# Reading a Minibinder Interface on a KDO 8-Phosphate Phosphatase

Target, a 3-deoxy-D-manno-octulosonate 8-phosphate phosphatase (YrbI family) from Stappiaceae, possibly one domain of the full protein: MVQIKALVTDFDGVHTDNTVLVDEEGREFVSCSRRDGMGIELLREKGLHLLILSREANPVVRARARKLRMEVMHHVLDKLPALDDWRREAQLQWEEIAYIGDDINDIDCLKACGLGAVPADAHKDAKVYADLVLTENGGKGAIRELCDYLLANDLVLTP

Starting binder, a 66-residue minibinder: GDDDDEEDARYRAARRRALRQLLARLLEAAEMMAESGALDDPEGREVLAEAMVIFIEKFLKMYPRR

Predicted structure:
């Protein structure tokens, strides 16, 4: 049985609920789940590689990655080649990667990774290609649910 | 040996559970697509067939027959 050694996440619709608060001066704010942060900490303690892979240019992606001590690739137009480069450098096989995304631009990565997961409120086309459809929504604990799933099903072992 | 037999049995049980989960996921995907009307079109049926192939290929790679 192959073990998961990395968690790769999209940002919008996964760390966030795909909404933004905008004030009258045009400042933008996003909301992220504290529960997700605890789940990621548990996986880091197991030695997993952790990556946020996003097309989003907003600096909030980098700030979230720093807070969670995750690697980050942002401004990524085509996610699959970028993920392939990253996994090769980390010496990971596709089967060892769990991926969580929520939209059409995540489909190629959902297909390629050993475990493709989506939040409950993901785009219907992304759900079709997901090995696991979570019960929690993006930004509302979906990442935590995936972390708990990996731990509960012995897909992540202490090195 | 007895230890090898027990490990083989445990592996086959895990493989069978994974296969049942795969089939349940495929039924969920098909039901979801039927409810949305996606299976009325040849393109939607092709998407489902592609997803089935992908899930089966992942299963065979993760749980190879011994």

The binding effects described here are plausible, but they are predictions, and so are the structures; nothing has been measured.

## The site

The target's enzyme family removes a phosphate in the pathway that makes KDO, a sugar of the bacterial outer membrane. The site is mixed. V128 and Y129 offer greasy and aromatic surface, K111 is positive, and E95 and D131 are negative. Around them, L110, C113, K127 and A130 present backbone groups that can hydrogen-bond, and the N-terminal strand (M1 to I4) forms one edge.

The binder uses two helices. From helix 1, R25 reaches the loop after Y129, while M32 and M33 cover V128. From helix 2, E50, A51, I54 and F55 gather around Y129, K58 reaches D131, K61 pairs with E95, and M62 touches V2. Just past the helix, Y63 meets M1.

In each mutant, a change is made to the best design so far, called the parent. Try to guess each result from the chemistry before reading on.

## 1. R25G

The change R25G replaces a long, positive side chain with none, and computed binding goes down sharply. In the parent, the R25 side chain hydrogen-bonds to the backbone of target K127 and A130 and rests against D131. For the mutant, the model finds no reliable placement on the target, so G25 has no contacts to read. Probably the lost charge and reach matter, since glycine can replace neither. The starting design remains the parent.

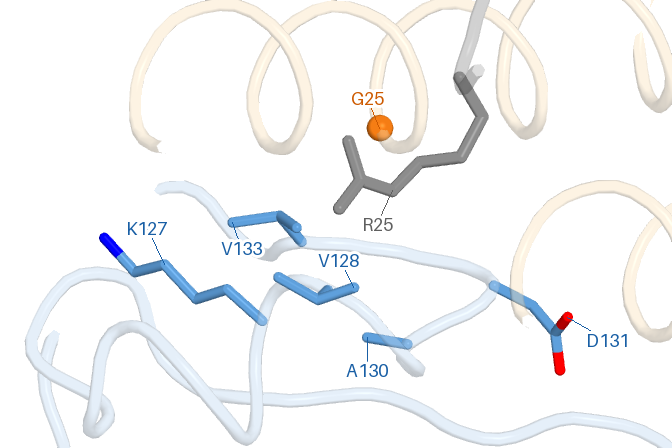
Close-up of R25G with target residues K127, V128, A130, D131 and V133; the old side chain is gray, the new one orange and the target blue. Only one of the repeated predictions is pictured each time, with dashes for its possible hydrogen bonds; a bond that most other predictions lack is treated as absent in the text.

## 2. K61M

With K61M, a positive residue late in helix 2 becomes neutral, and predicted affinity is essentially unchanged. K61 forms a salt bridge with target E95. M61 still touches E95, but the charge pairing is gone. The salt bridge seems to contribute little to this prediction. The parent stays as it was.

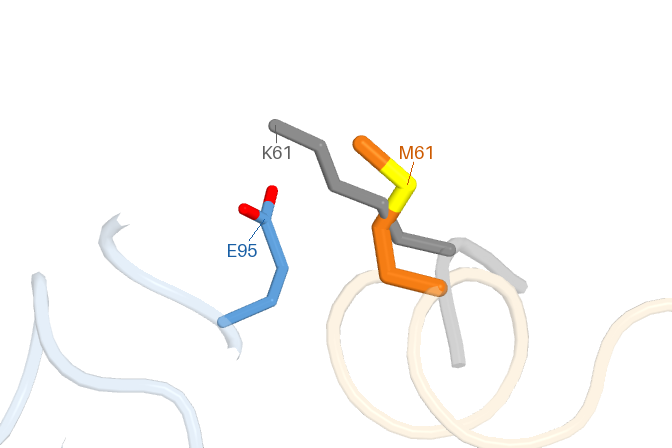
Close-up of K61M beside target residue E95.

## 3. A51S

A51S swaps one small residue for another in the middle of helix 2, and predicted binding stays level. A51 sits against target Y129; S51 touches both Y129 and V128. The site appears to tolerate a small polar group here, and the extra contact brings no visible gain. The parent is kept.

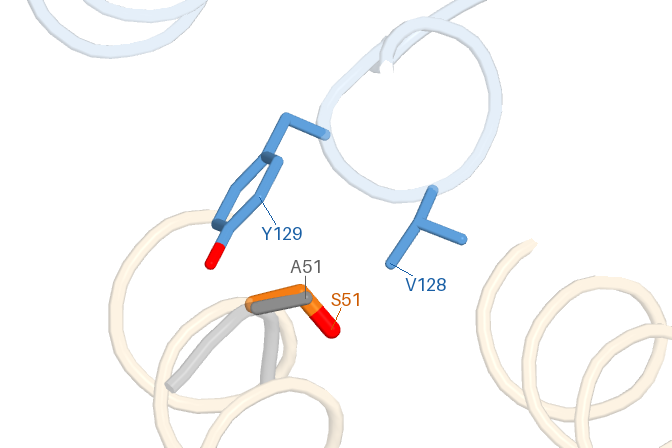
Close-up of A51S with target residues V128 and Y129.

## 4. M62R

M62R puts a long, positive side chain near the end of helix 2, and it is expected to enhance affinity. M62 only rests against target V2 and E95. R62 touches M1, V2 and I4, and its side chain hydrogen-bonds to the backbone of V2 and E95. The binder's own backbone at this position also hydrogen-bonds with the backbone of V2. A likely reason is that arginine can satisfy polar backbone groups that methionine's side chain cannot. This mutant becomes the parent.

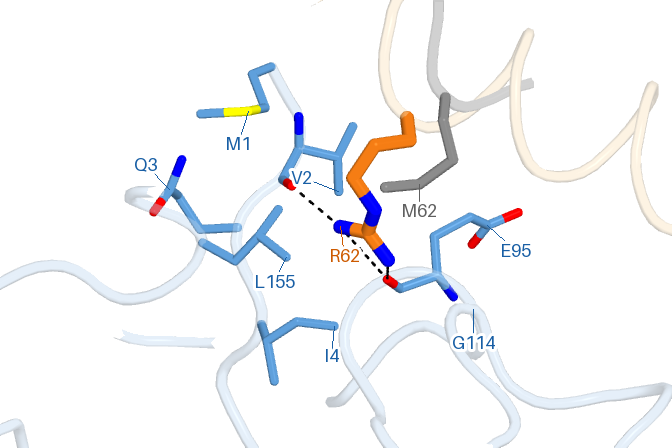
Close-up of M62R with target residues M1, V2, Q3, I4, E95, G114 and L155.

## 5. R25E

R25E reverses the charge at position 25, and predicted affinity falls steeply. In the new parent, R25 keeps its hydrogen bonds to the backbone of K127 and A130 and lies against D131 and V133. The mutant has no dependable modelled pose, so its contacts are unknown. Glutamate would bring a negative charge close to the target's negative D131, a plausible source of repulsion. The M62R design is still the parent.

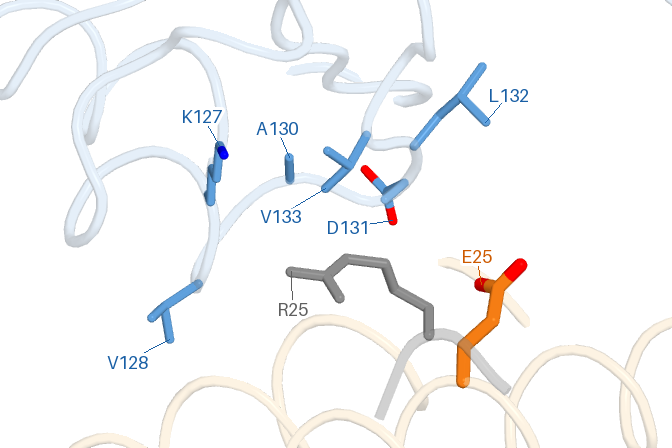
Close-up of R25E with target residues K127, V128, A130, D131, L132 and V133.

## 6. K58R

K58R trades one positive side chain for a larger one, and predicted binding is much weaker. K58 has a salt bridge with target D131, side-chain hydrogen bonds to the backbone of L110 and C113, and contact with K111. The model cannot settle on a pose for the mutant. Charge is conserved, so it cannot be the explanation; arginine's extra bulk may fit poorly. The parent does not change.

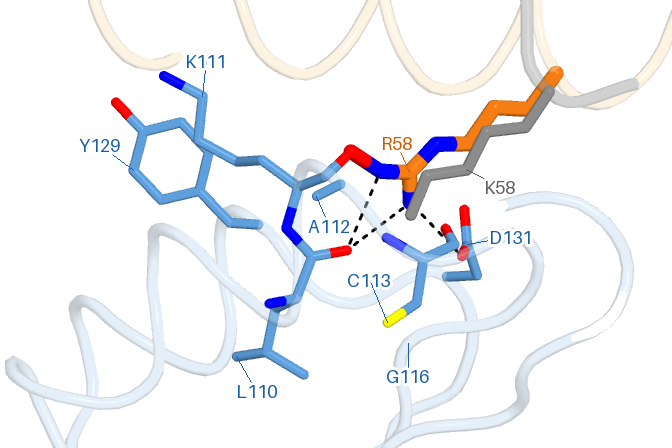
Close-up of K58R with target residues L110, K111, A112, C113, G116, Y129 and D131.

## 7. Y11M/Q21E/R25Q/K58E

Four changes arrive together, Y11M/Q21E/R25Q/K58E, and computed binding goes down by a wide margin. In the parent, Y11 rests on target M1, Q21 only grazes Y149, and R25 and K58 hold the D131 region as before. No trustworthy pose emerges for the mutant. Removing one positive charge near D131 and reversing another probably hurts, but the four effects cannot be separated. The parent stands.

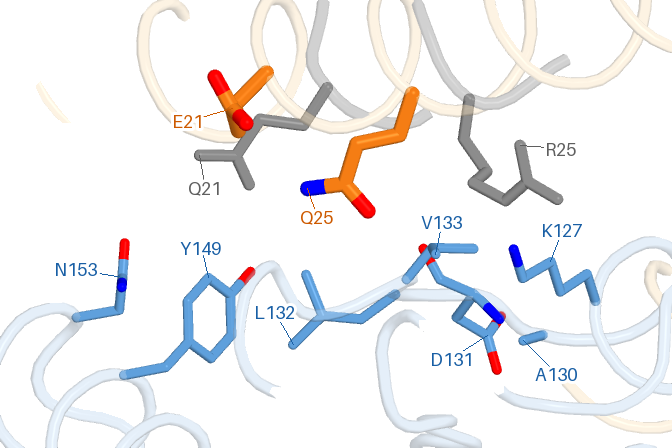
Close-up of R25Q and Q21E, laid onto the earlier design's pose, with target residues K127, A130, D131, L132, V133, Y149 and N153.

## 8. K58H

K58H installs a shorter side chain that is mostly uncharged at neutral pH, and it is expected to reduce affinity greatly. At stake are K58's salt bridge with D131 and its hydrogen bonds to the backbone of L110 and C113. Once more the mutant lacks a confident placement. Histidine probably supplies too little charge and reach to replace lysine. The parent carries on.

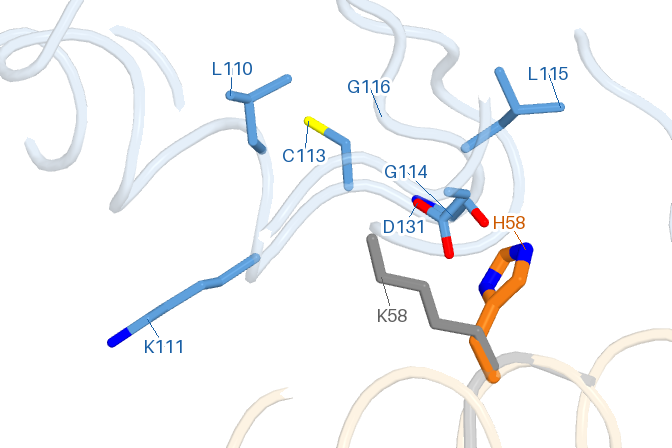
Close-up of K58H, laid onto the earlier design's pose, with target residues L110, K111, C113, G114, L115, G116 and D131.

## 9. F55M

F55M replaces an aromatic ring with a flexible, greasy chain, and predicted binding is stronger. F55 touches target Y129, A130 and D131, whereas M55 touches only D131. Nearby, A51 gains contact with V128 and Y129, while I54 loses Y129. Methionine's flexibility may let the neighbors settle differently, but the contacts alone do not clearly explain the gain. This mutant is the new parent.

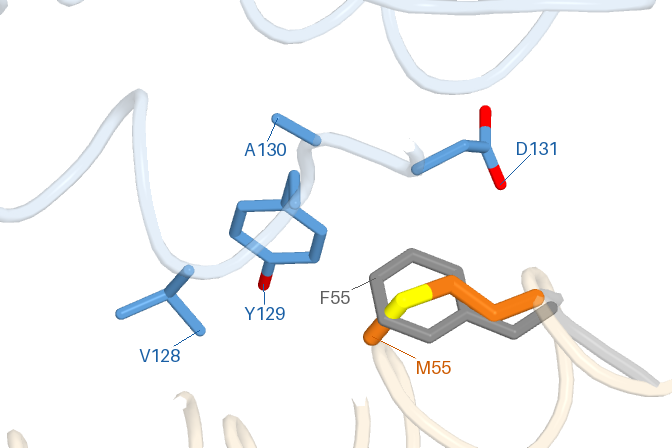
Close-up of F55M with target residues V128, Y129, A130 and D131.

## 10. A51L

A51L enlarges the small residue facing V128 and Y129, and predicted affinity falls. L51 touches the same two target residues as A51, and R25 gains a hydrogen bond to the backbone of V128. However, E50 loses both its hydrogen bond and its packing with Y129. The bulk of leucine may disturb its neighbor. The F55M design remains the parent.

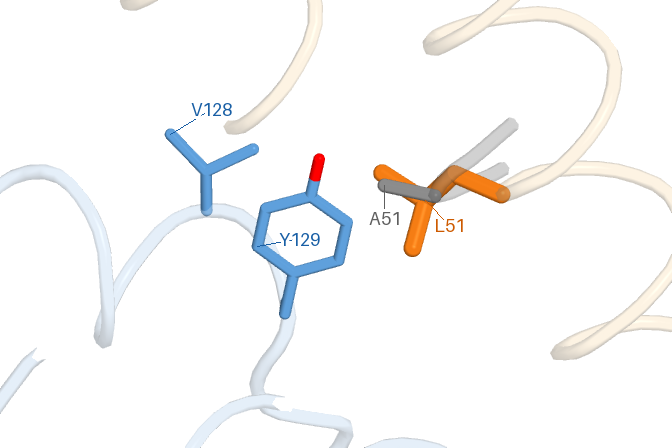
Close-up of A51L with target residues V128 and Y129.

## 11. K58R

The change K58R returns, now beside M55 instead of F55, and computed binding goes down, though less drastically than before. This time the pose holds. R58 keeps the salt bridge with D131 and the hydrogen bonds to the backbone of L110 and C113. It adds one to the backbone of Y129 and touches G114, while I54 regains Y129. The contacts do not explain the loss. The parent is retained.

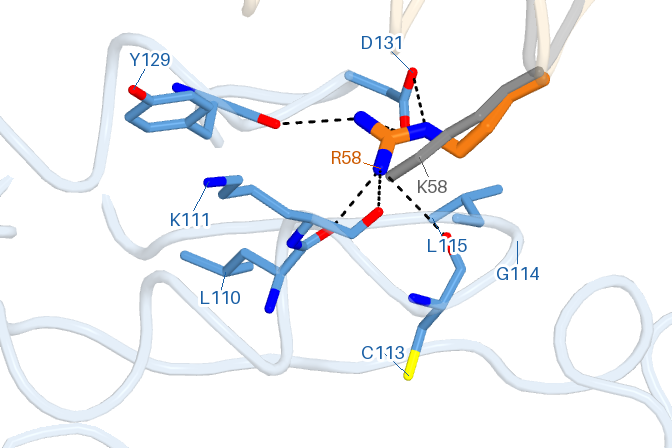
Close-up of K58R with target residues L110, K111, C113, G114, L115, Y129 and D131.

## 12. E50K/A51V/M55H/Y63W

This mutant combines E50K/A51V/M55H/Y63W, and predicted binding is far weaker. E50 has a salt bridge with target K111 and a hydrogen bond to Y129; K50 has no stable contact. V51 still meets V128 and Y129, and W63 still meets M1. H55 even gains contacts, including hydrogen bonds to D131 and to the backbone of A130. Placing K50 near K111 sets like charges against each other, a plausible cause, though nothing isolates it. The parent is unaltered.

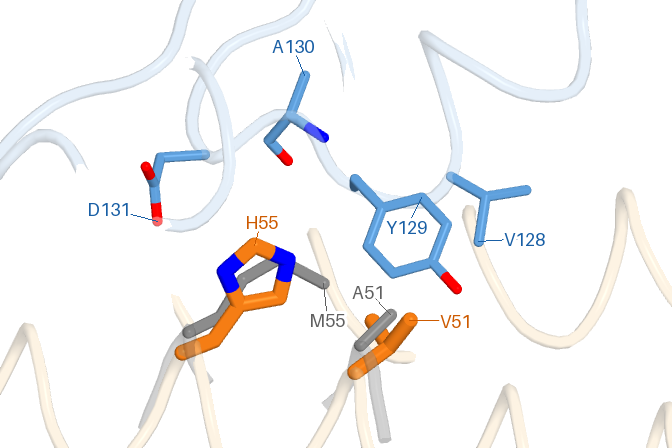
Close-up of M55H and A51V with target residues V128, Y129, A130 and D131.

## 13. A14L/A18G/A29L/V53S

Here the set is A14L/A18G/A29L/V53S, and predicted affinity rises. L29 now rests firmly on target V128, where A29 only brushed it, and L14 lightly meets D154. G18 and S53 make no stable contact, like the residues they replace. Elsewhere, R17 gains a salt bridge with D154 and a hydrogen bond to the backbone of N153, while Q21 loses its hydrogen bond to Y149 and R25 its contact with V133. Greasy contact between L29 and V128 may help, but credit cannot be divided among the four. This mutant becomes the parent.

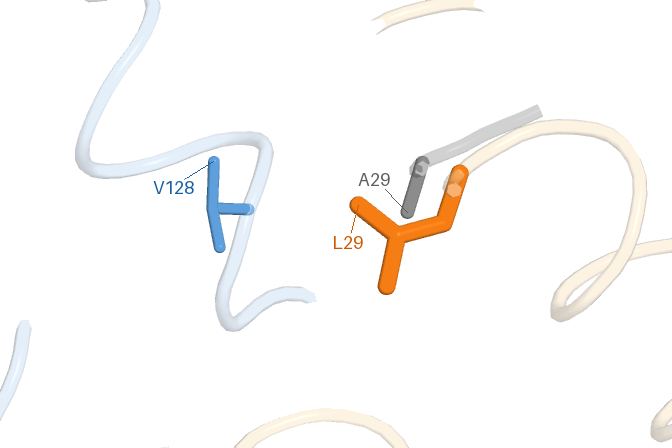
Close-up of A29L with target residue V128.

## 14. R25T

R25T puts a short, neutral side chain at position 25, and it is expected to reduce affinity. R25 hydrogen-bonds to the backbone of K127 and A130 and touches D131; T25 keeps only the D131 contact. Threonine is probably too short to replace those hydrogen bonds, and it carries no charge to offer D131. The parent holds its place.

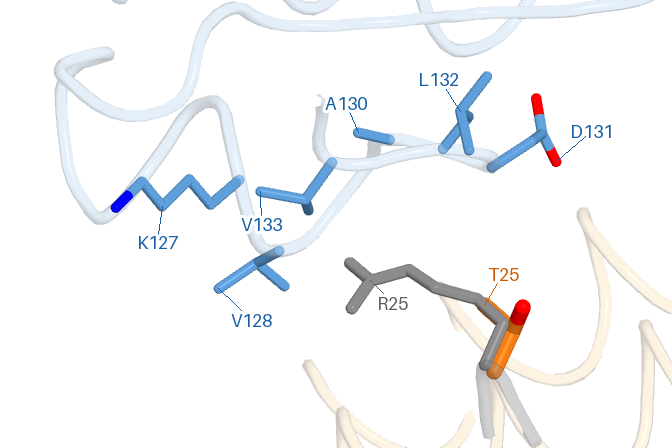
Close-up of R25T with target residues K127, V128, A130, D131, L132 and V133.

## 15. Y11F

Y11F removes only a hydroxyl group, and predicted binding hardly moves. Both Y11 and F11 rest on target M1. Q21 gains a hydrogen bond to Y149, while M32 loses K127 and A51 loses V128. The aromatic ring seems sufficient here, with the hydroxyl adding little. The parent is not replaced.

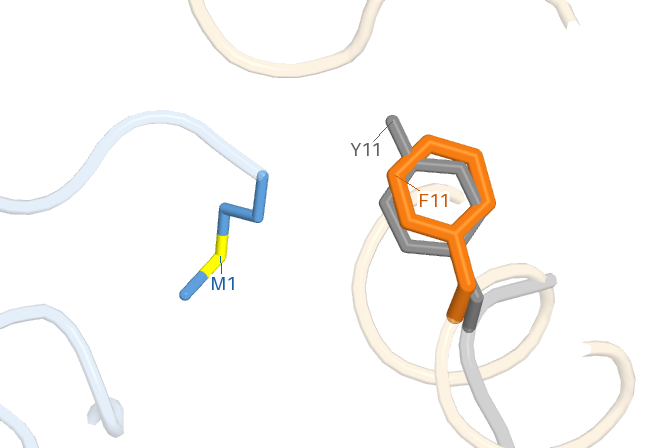
Close-up of Y11F with target residue M1.

## 16. R62K

R62K keeps the positive charge but changes the group that carries it, and computed binding goes down. R62's side chain hydrogen-bonds to the backbone of V2, E95 and G114, and it touches V2, I4 and L155. K62 keeps the backbone-to-backbone hydrogen bond with V2 and the contact with L155, but loses the rest; K58 also loses G114. Arginine's greater capacity for hydrogen bonding likely matters more than charge alone. The parent stays.

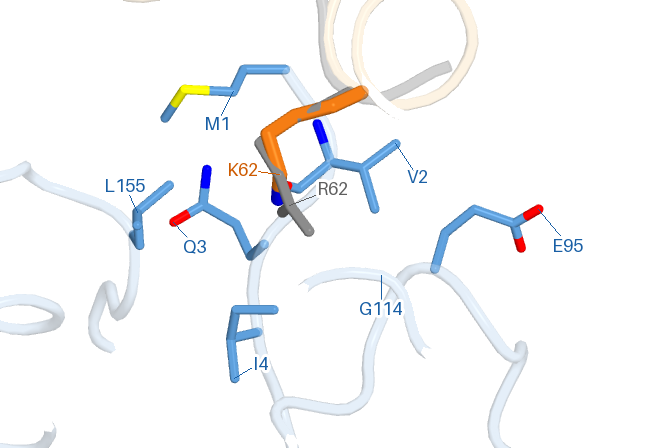
Close-up of R62K with target residues M1, V2, Q3, I4, E95, G114 and L155.

## The final design

The best design overall is the A14L/A18G/A29L/V53S mutant, which also carries M62R and F55M. Its predicted binding is far stronger than that of the starting design, and its modelled interface is confident.

Final binder: GDDDDEEDARYRALRRRGLRQLLARLLELAEMMAESGALDDPEGREVLAEAMSIMIEKFLKRYPRR

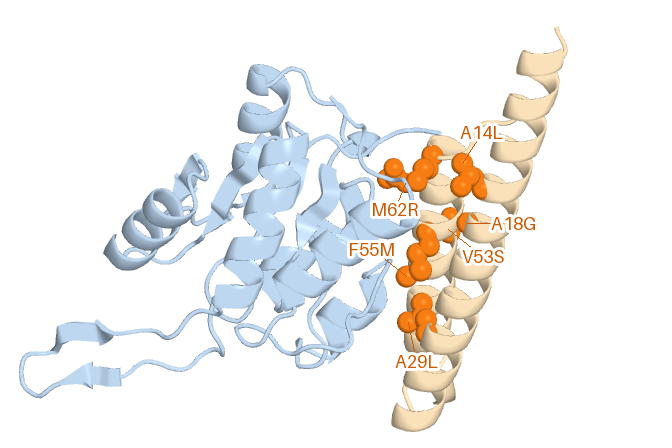
The whole final complex, with the target pale blue, the binder pale orange, and the side chains that differ from the start shown as orange spheres.

## What this target wants from a binder

The predictions favor arginine at position 25, where it reaches the backbone of K127 and A130 beside the negative D131. Glycine, glutamate and threonine all score as weaker there. They also favor lysine at 58, near D131: histidine and arginine both fare worse, so positive charge alone is not enough. At 62, arginine is preferred over both methionine and lysine, apparently for its hydrogen bonds to the target's backbone.

Against V128 and Y129, the predictions favor a small residue at 51. Alanine and serine are equivalent, while leucine is worse. At 55, methionine is preferred over phenylalanine, for reasons the contacts leave open. Leucine at 29 may add useful greasy contact with V128, but it was tested only alongside other changes. Keeping E50 opposite K111 looks sensible, with the same caution.

Some positions are forgiving. Position 11 accepts tyrosine or phenylalanine against M1, and position 61 accepts lysine or methionine beside E95. What to avoid, on these predictions, is losing or reversing the positive charge near D131, adding bulk at 51, and assuming that more contacts always mean stronger binding.